# Side-chain chemistry at a nanobody interface with a DUF2442 protein

A tyrosine, able both to pack with its ring and to hydrogen-bond through its hydroxyl, marks the site examined here on a bacterial DUF2442 domain-containing protein. The site also includes hydrophobic helical residues and an acidic loop leading into a strand.

Target sequence: MPRPIQVKPLENYRIWVKFSDGVEGTIDLSYLVGHGVFALWNDYQEFQKVRIGSSGEIAWSEDIDICPDAIYLKITGQKPEDLFPRLRELSVQHA

Starting nanobody: EVKLVESGGGLVQPGGSLRLSCAASGFINSDTTYAWYRQTPGKQRDLVADITDDGSTNYGDSVKGRFTISRDNTKNTVYLQMNSLKPEDTAVYYCTAKTATPDPYGIRYRSWGQGTQVTVSS

A model of the two together, with the target as the first chain:
């Protein structure tokens, strides 16, 4: 799986992410704002803390992160089976 | 929208035992990580124990050897067995879960229960 190599906060609760294979895109997270733990983002400086963590995760804190694979799938429009051949094999085996 | 409900707290004498339970509901999956935190008045919440999806555990130094975290994935329940309790263990104990919600991007976040009081007093 390509790994995130860059992340930047944008306006309107969006982030831009670039992956090691050159894929890049923007995701919109405004639908979360104000709900539960995401009330933290009512202070926009907290949203701007997004970074690539030491394990390669895209994170705002120890309490909030996004799996990079999920972002990659959304940006590229691919399905998990296209990126994880083991899932395709398991599905065929147990169909 | 994970919901967490703690139970099992109470008053106990030093040296005694309590077992805390935490029932999780909502968007729970097999990747969910659970943890217990505790907080005394005027202090920050401290990690007591956590348990990952593969069953690996981690404990705070002050409770290592006395407390045991476990989980039952069929009931979406996490437990904290607390043995050899000391007055210093008096706190509100919070159950937490970190999981991905079924949102478009699968954001992972930690949810907190409302807490259960444990009081260790002679």

All structures and binding outcomes described here are computed predictions rather than measurements. Residues are numbered sequentially along each chain, not by an antibody scheme.

The starting nanobody engages the target through its third complementarity-determining region (CDR3). Each candidate introduces nanobody mutations into the parent sequence, meaning the best design so far, and they are carried forward only if predicted binding improves.

## 1. Pro104Tyr and Ile107Asn

Checked in silico, Pro104Tyr with Ile107Asn looks like a large downgrade in binding. In the parent, Pro104 rests against target Tyr31, and Ile107 against target Leu32, Phe38 and Ile66. The candidate cannot be placed reliably. A polar amide probably suits that hydrophobic patch poorly, although the bulkier residue at 104 may also contribute.

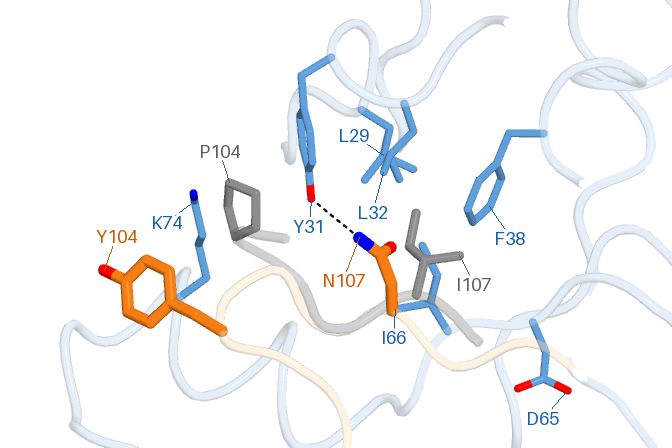
Ile107Asn and Pro104Tyr near target Tyr31, Leu32 and Phe38, with old side chains gray, new ones orange and target residues blue. Throughout, dashed lines are the polar contacts of just the one model drawn; the text follows the consensus of the predictions, so the two can differ.

## 2. Tyr109Lys

For Tyr109Lys, the predicted outcome is weaker binding. Lysine touches target Val37, as tyrosine does, and nanobody Arg108 gains a salt bridge to target Asp65. A flexible, charged chain nevertheless appears to be a poorer partner for the valine than a flat ring.

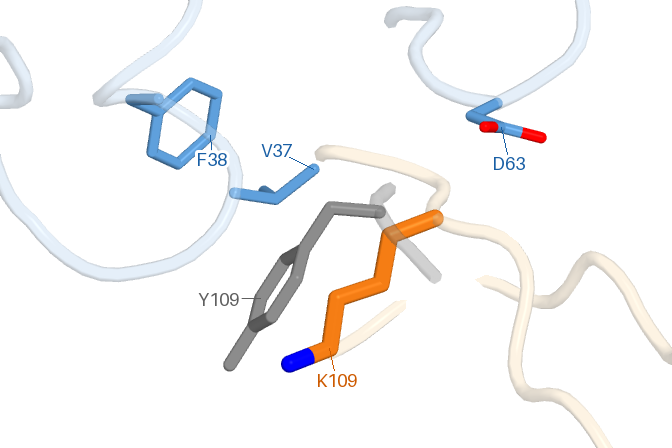
Tyr109Lys beside target Val37, Phe38 and Asp63.

## 3. Pro104Phe, Ile107Val, Tyr109Asn and Arg110Val

The candidate carrying Pro104Phe, Ile107Val, Tyr109Asn and Arg110Val seems, as modelled, to bind far less strongly than the parent sequence. No dependable arrangement emerges. The mutations remove the ring against target Val37 and the charge paired with target Asp63, while reshaping the hydrophobic residues at 104 and 107. Their effects cannot be separated.

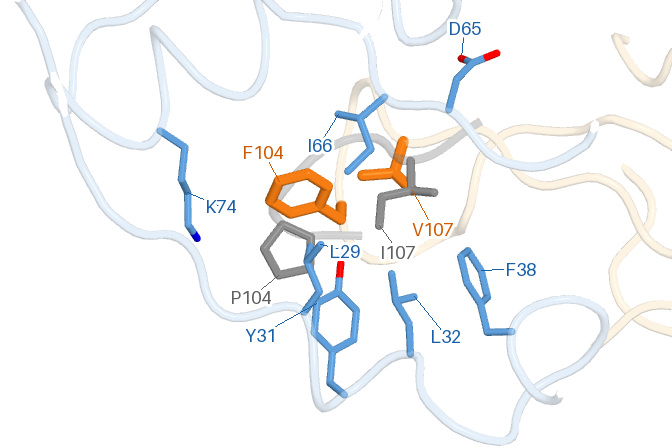
Ile107Val and Pro104Phe near target Tyr31, Phe38 and Ile66.

## 4. Asp103Leu, Tyr105Val, Ile107Trp and Arg108Ile

When Asp103Leu, Tyr105Val, Ile107Trp and Arg108Ile are set against the parent sequence, the predicted advantage lies heavily with the parent. The candidate's position is uncertain. Leucine cannot reproduce the aspartate's hydrogen bond to target Tyr31, and tryptophan may crowd the patch around target Phe38, but neither explanation is isolated.

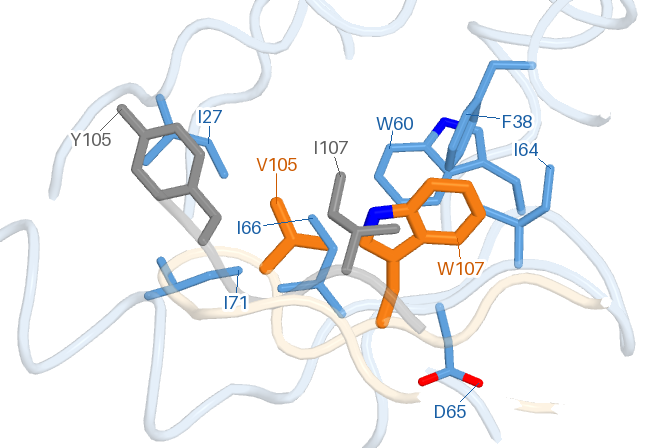
Ile107Trp and Tyr105Val laid onto the parent's pose, near target Phe38, Trp60 and Ile66.

## 5. Arg108Glu

Assessed computationally, Arg108Glu looks like a severe setback. Arg108 shares a backbone hydrogen bond with target Asp65, whereas the glutamate candidate yields no trustworthy complex. Glutamate could in principle keep that bond, so the side chain is the likely cause: it brings negative charge beside an aspartate.

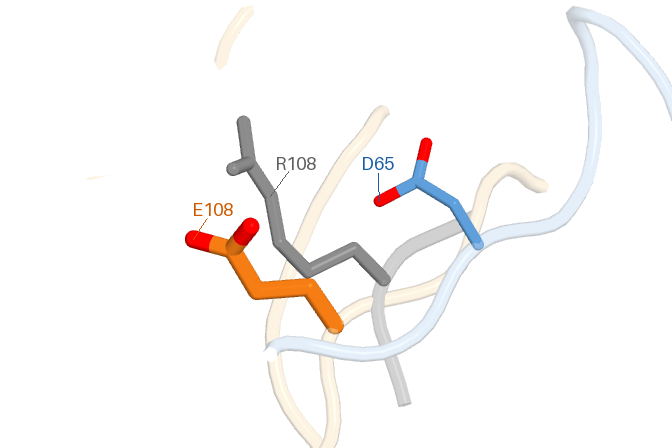
Arg108Glu beside target Asp65.

## 6. Lys98His, Pro104Tyr, Ile107Val and Arg110Trp

For Lys98His, Pro104Tyr, Ile107Val and Arg110Trp together, the prediction is much worse binding. The parent's Lys98 and Arg110 form salt bridges with target Asp65 and Asp63, respectively. Mostly neutral histidine and uncharged tryptophan would forfeit these, though the unresolved placement and accompanying mutations leave the cause open.

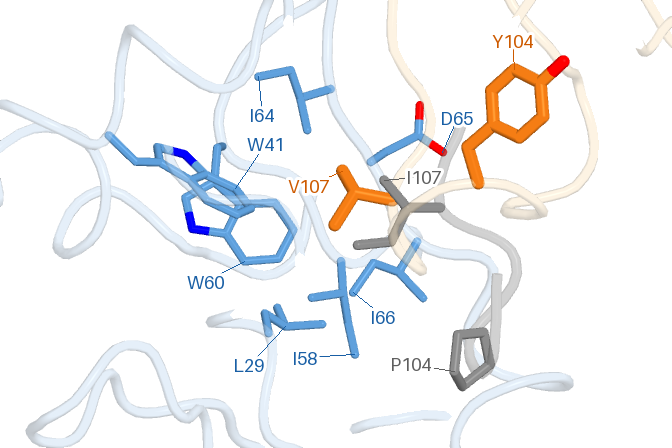
Ile107Val and Pro104Tyr superimposed on the parent's pose, near target Trp41, Trp60 and Ile66.

## 7. Pro102Ala and Tyr105Val

With Pro102Ala and Tyr105Val, the modelled nanobody seems to bind more strongly, and it becomes the parent sequence. Tyr105 lies across target Ile27, Leu29, Tyr31 and Lys74; valine instead meets target Ile66. Nanobody Pro104 leaves target Tyr31, and Arg108 gains a salt bridge to target Asp65.

Position 102 has no persistent contact before or after. The smaller side chain, the release of proline's backbone constraint, or both may let CDR3 settle better against the target strand.

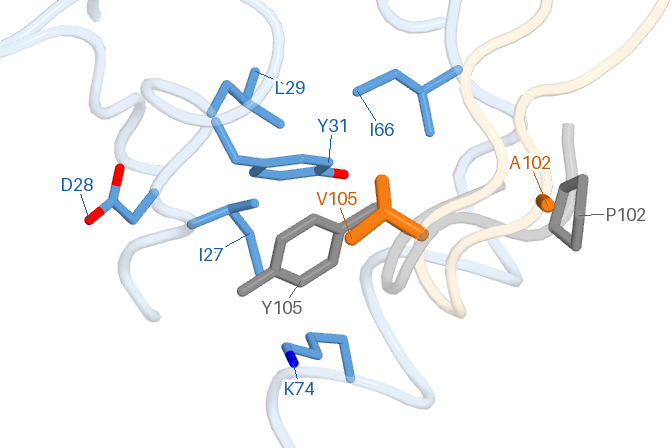
Tyr105Val and Pro102Ala with target Ile27, Tyr31, Ile66 and Lys74.

## 8. Asn29Phe and Lys98Arg

Comparing Asn29Phe plus Lys98Arg with the parent sequence gives the parent the predicted advantage. Nanobody position 29, in CDR1, makes no lasting contact in either form. Arg98 keeps the salt bridge to target Asp65, while its hydrogen bond moves from the backbone of target Glu62 to that of Asp63. This shift does not clearly explain the decline.

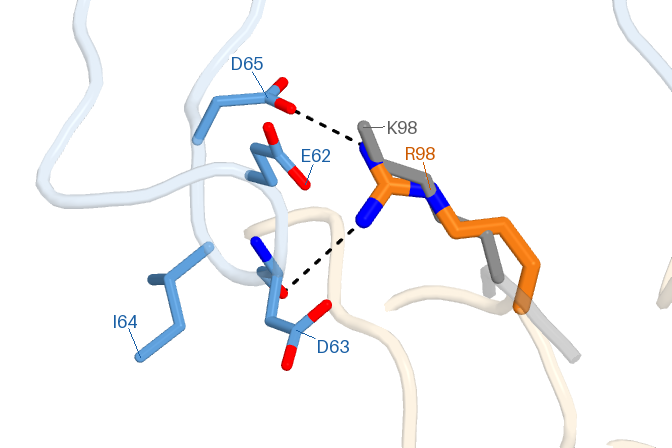
Lys98Arg beside target Glu62, Asp63 and Asp65.

## 9. Arg108Pro

Tested in silico, Arg108Pro looks like a major downgrade. Arg108 now lies against target Asp65 and Cys67, holding the aspartate by both a salt bridge and a backbone hydrogen bond. Proline lacks the charge and the backbone amide hydrogen, which plausibly explains why no convincing complex emerges.

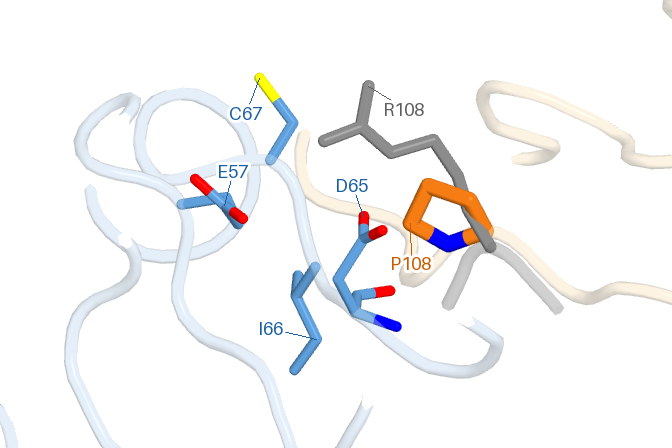
Arg108Pro laid onto the parent's pose, near target Glu57, Asp65 and Cys67.

## 10. Asp103Leu and Arg108Ser

For Asp103Leu with Arg108Ser, the computed verdict is far weaker binding. The candidate has no well-defined placement. Serine could preserve backbone pairing but not the salt bridge to target Asp65, and leucine gives up the side chain suited to hydrogen bonding with target Tyr31. Either loss could matter.

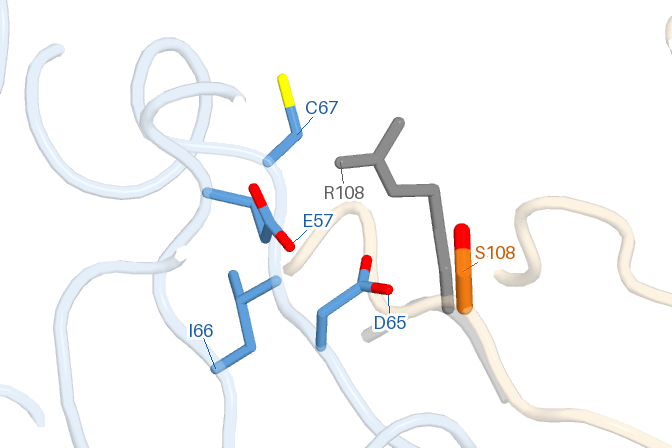
Arg108Ser near target Glu57, Asp65 and Cys67.

## 11. Thr52Ser, Asp54Ser, Lys98Arg and Val105Tyr

The combination of Thr52Ser, Asp54Ser, Lys98Arg and Val105Tyr is expected to bind less strongly than the parent sequence. CDR2 positions 52 and 54 have no steady partners, and Arg98 retains lysine's contacts. The restored tyrosine spreads from target Ile66 onto Ile27, Leu29, Tyr31, Ala70 and Lys74. Broader contact thus need not help, although tyrosine cannot be blamed alone.

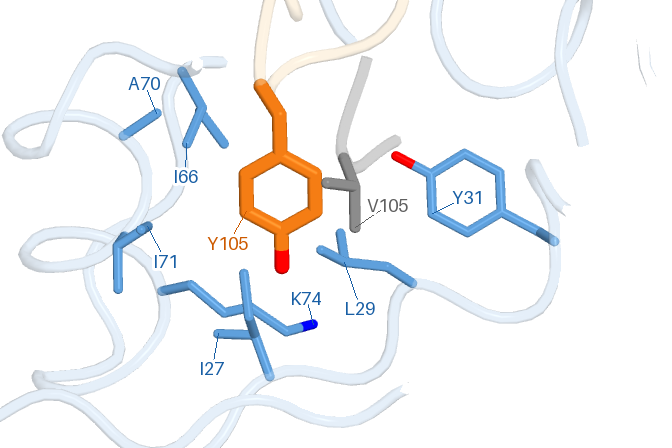
Val105Tyr among target Ile27, Tyr31, Ile66 and Lys74.

## 12. Ile107Val

Between Ile107Val and the parent sequence, the predicted advantage goes to the candidate, and the mutation is carried forward. Valine keeps the contacts with target Leu32, Phe38 and Ile66 but no longer reaches target Leu29. Still branched and hydrophobic, yet one carbon smaller, it may fit more comfortably. Its presence in candidates 3 and 6 shows how a combination can conceal a useful mutation.

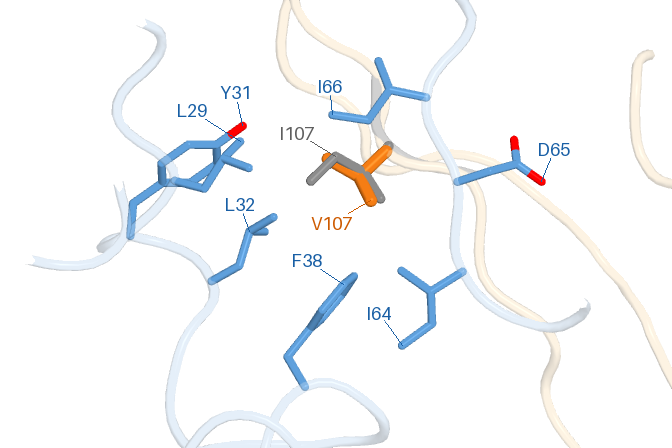
Ile107Val among target Leu29, Leu32, Phe38 and Ile66.

## 13. Tyr109Ser

Evaluated computationally, Tyr109Ser looks like a large step down in binding. Tyrosine covers target Val37 and Phe38, whereas serine reaches only Phe38; nanobody Arg108 also loses touch with target Cys67. The short, polar side chain probably leaves hydrophobic surface uncovered and its neighbor less well supported.

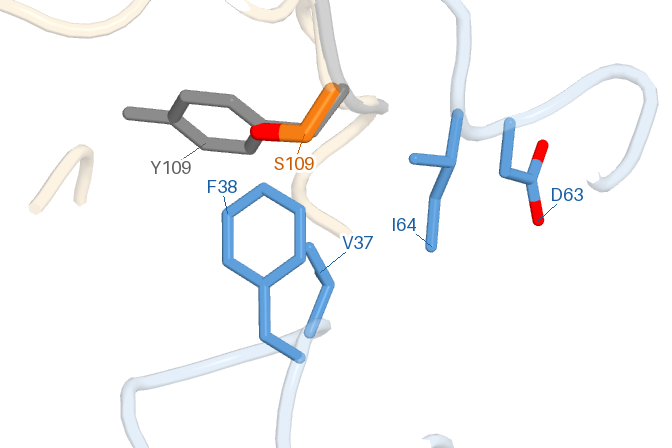
Tyr109Ser beside target Val37 and Phe38.

## 14. Val107Lys

For Val107Lys, the prediction is much poorer binding. Valine nestles among target Leu32, Phe38 and Ile66, and with lysine the nanobody finds no reliable position. These nonpolar side chains offer an ammonium group no partner, so burying it is probably costly.

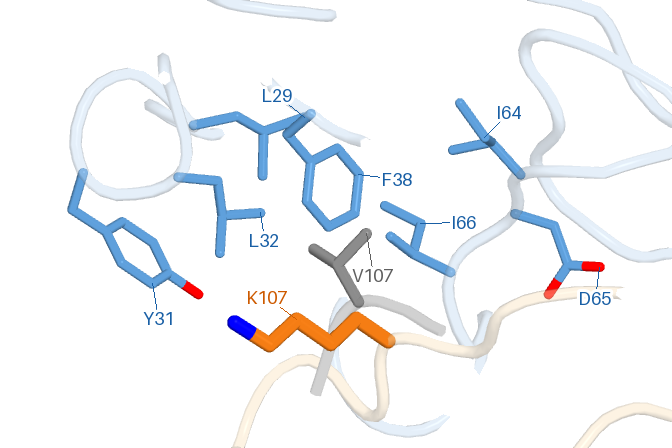
Val107Lys near target Leu32, Phe38 and Ile66.

## 15. Arg108Lys and Arg110Asn

With Arg108Lys and Arg110Asn, the modelled candidate seems to bind far less strongly than the parent sequence. Lys108 loses the salt bridge to target Asp65 and the contact with target Cys67. Asn110 exchanges the salt bridge to target Asp63 for hydrogen bonds to that residue and the backbone of target Glu62. Backbone pairing survives at both positions, suggesting that one or both arginine side chains add substantially to it.

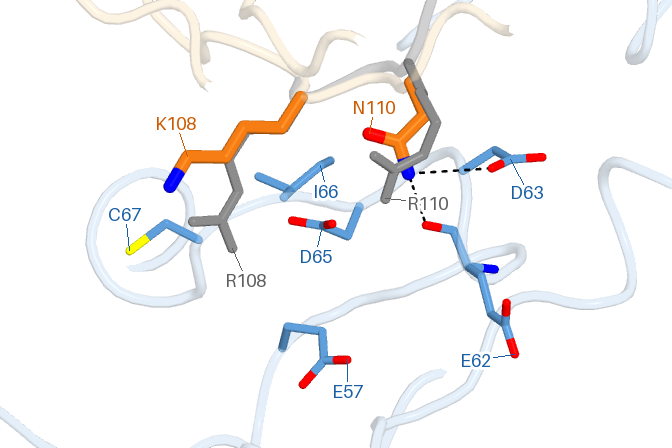
Arg108Lys and Arg110Asn along target Glu62, Asp63, Asp65 and Cys67.

## 16. Asp53Ser, Ala102Phe, Val105Tyr and Val107Ile

Against Asp53Ser, Ala102Phe, Val105Tyr and Val107Ile, the parent sequence holds a wide predicted advantage. Positions 53 and 102 remain without stable contacts, and Ile107 keeps valine's partners. Tyr105 trades target Ile66 for Ile27, Leu29 and Tyr31, while nanobody Arg45 gains a salt bridge to target Asp63. The result is consistent with a preference for compact residues at 105 and 107, without isolating either.

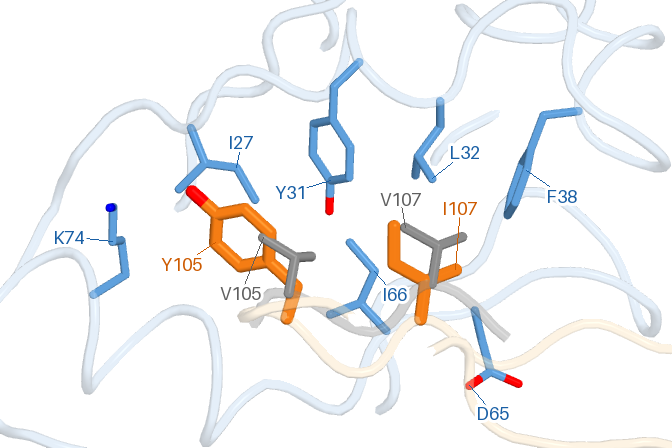
Val107Ile and Val105Tyr near target Tyr31, Phe38 and Ile66.

## 17. Asn29Ser, Asp54Ser, Lys98Arg and Ala100Arg

Checked in silico, Asn29Ser, Asp54Ser, Lys98Arg and Ala100Arg together look like an upgrade, and all enter the parent sequence. Arg98 keeps the hydrogen bond to the backbone of target Glu62 but lacks the salt bridge to target Asp65. The other positions make no sustained contact, so the contacts do not explain the gain. A more positive net charge may complement the acidic site, but Lys98Arg also appears in the unfavorable candidates 8 and 11 and earns no individual credit.

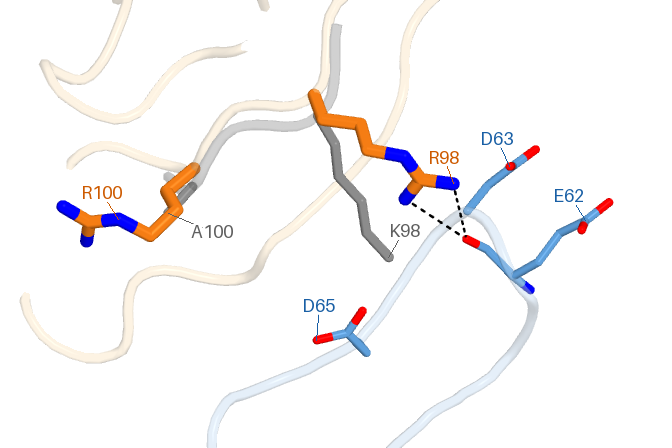
Lys98Arg and Ala100Arg with target Glu62, Asp63 and Asp65.

## 18. Arg98Ile, Asp103Gly, Val105Thr and Val107Gly

For Arg98Ile, Asp103Gly, Val105Thr and Val107Gly, the computed outcome is far worse. No credible bound arrangement is found. The mutations remove hydrogen-bonding partners of target Glu62 and Tyr31 and reduce the nonpolar surface facing target Ile66; the glycines may also loosen the loop.

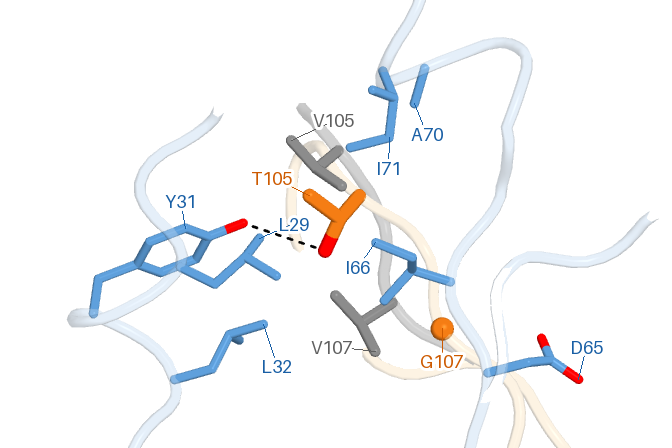
Val105Thr and Val107Gly near target Tyr31, Leu32 and Ile66.

## 19. Tyr109Trp

The Tyr109Trp candidate is predicted to bind much less strongly than the parent sequence. Tryptophan still touches target Val37 and Phe38, and nanobody Arg98 gains a salt bridge to target Asp65, so the contacts leave the decline unexplained. Since lysine and serine also fare poorly here, tyrosine's particular size and shape may matter.

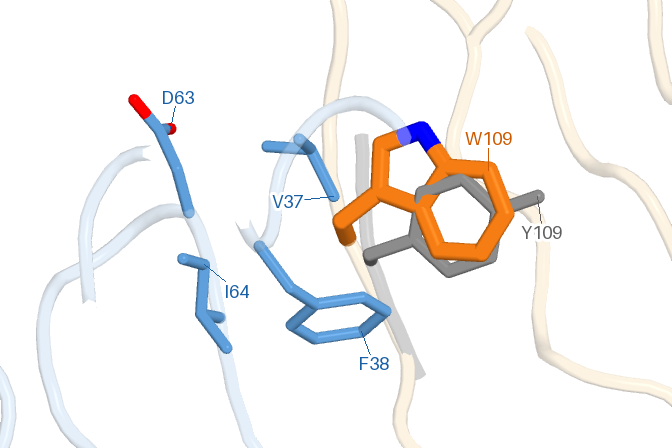
Tyr109Trp beside target Val37, Phe38 and Ile64.

## The resulting design and the target's preferences

Candidate 17 is the best design overall, with predicted binding far better than that of the starting nanobody and a confidently modelled interface. It carries Asn29Ser, Asp54Ser, Lys98Arg, Ala100Arg, Pro102Ala, Tyr105Val and Ile107Val.

Final sequence: EVKLVESGGGLVQPGGSLRLSCAASGFISSDTTYAWYRQTPGKQRDLVADITDSGSTNYGDSVKGRFTISRDNTKNTVYLQMNSLKPEDTAVYYCTARTRTADPVGVRYRSWGQGTQVTVSS

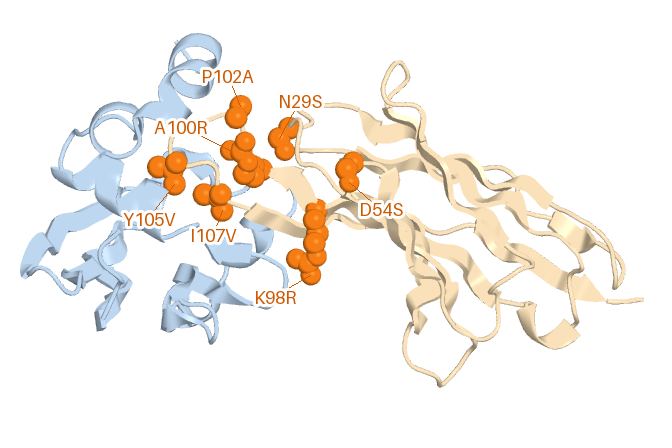
The final complex, with the target pale blue, the nanobody pale orange and side chains that differ from the start as orange spheres.

The predictions favor a CDR3 that combines compact hydrophobic packing with positive charge. On the nonpolar side, Val107 fits target Leu32, Phe38 and Ile66, Thr101 adds contact with target Leu32 and Phe38, and Tyr109 covers target Val37 and Phe38. Val105 against target Ile66 and the hydrogen bond from Asp103 to target Tyr31 also appear suitable, though neither position is varied alone.

On the acidic side, the predictions favor arginines at 108 and 110, which join target Asp65 and Asp63, respectively, through both backbone pairing and salt bridges. Arg110 also forms a salt bridge with target Glu62, whose backbone accepts a hydrogen bond from Arg98. The predictions disfavor charge at 107, glutamate or proline at 108, and lysine, serine or tryptophan at 109. Less directly, the combined mutations argue against a polar residue at 107, tyrosine at 105 and a neutral residue at 110.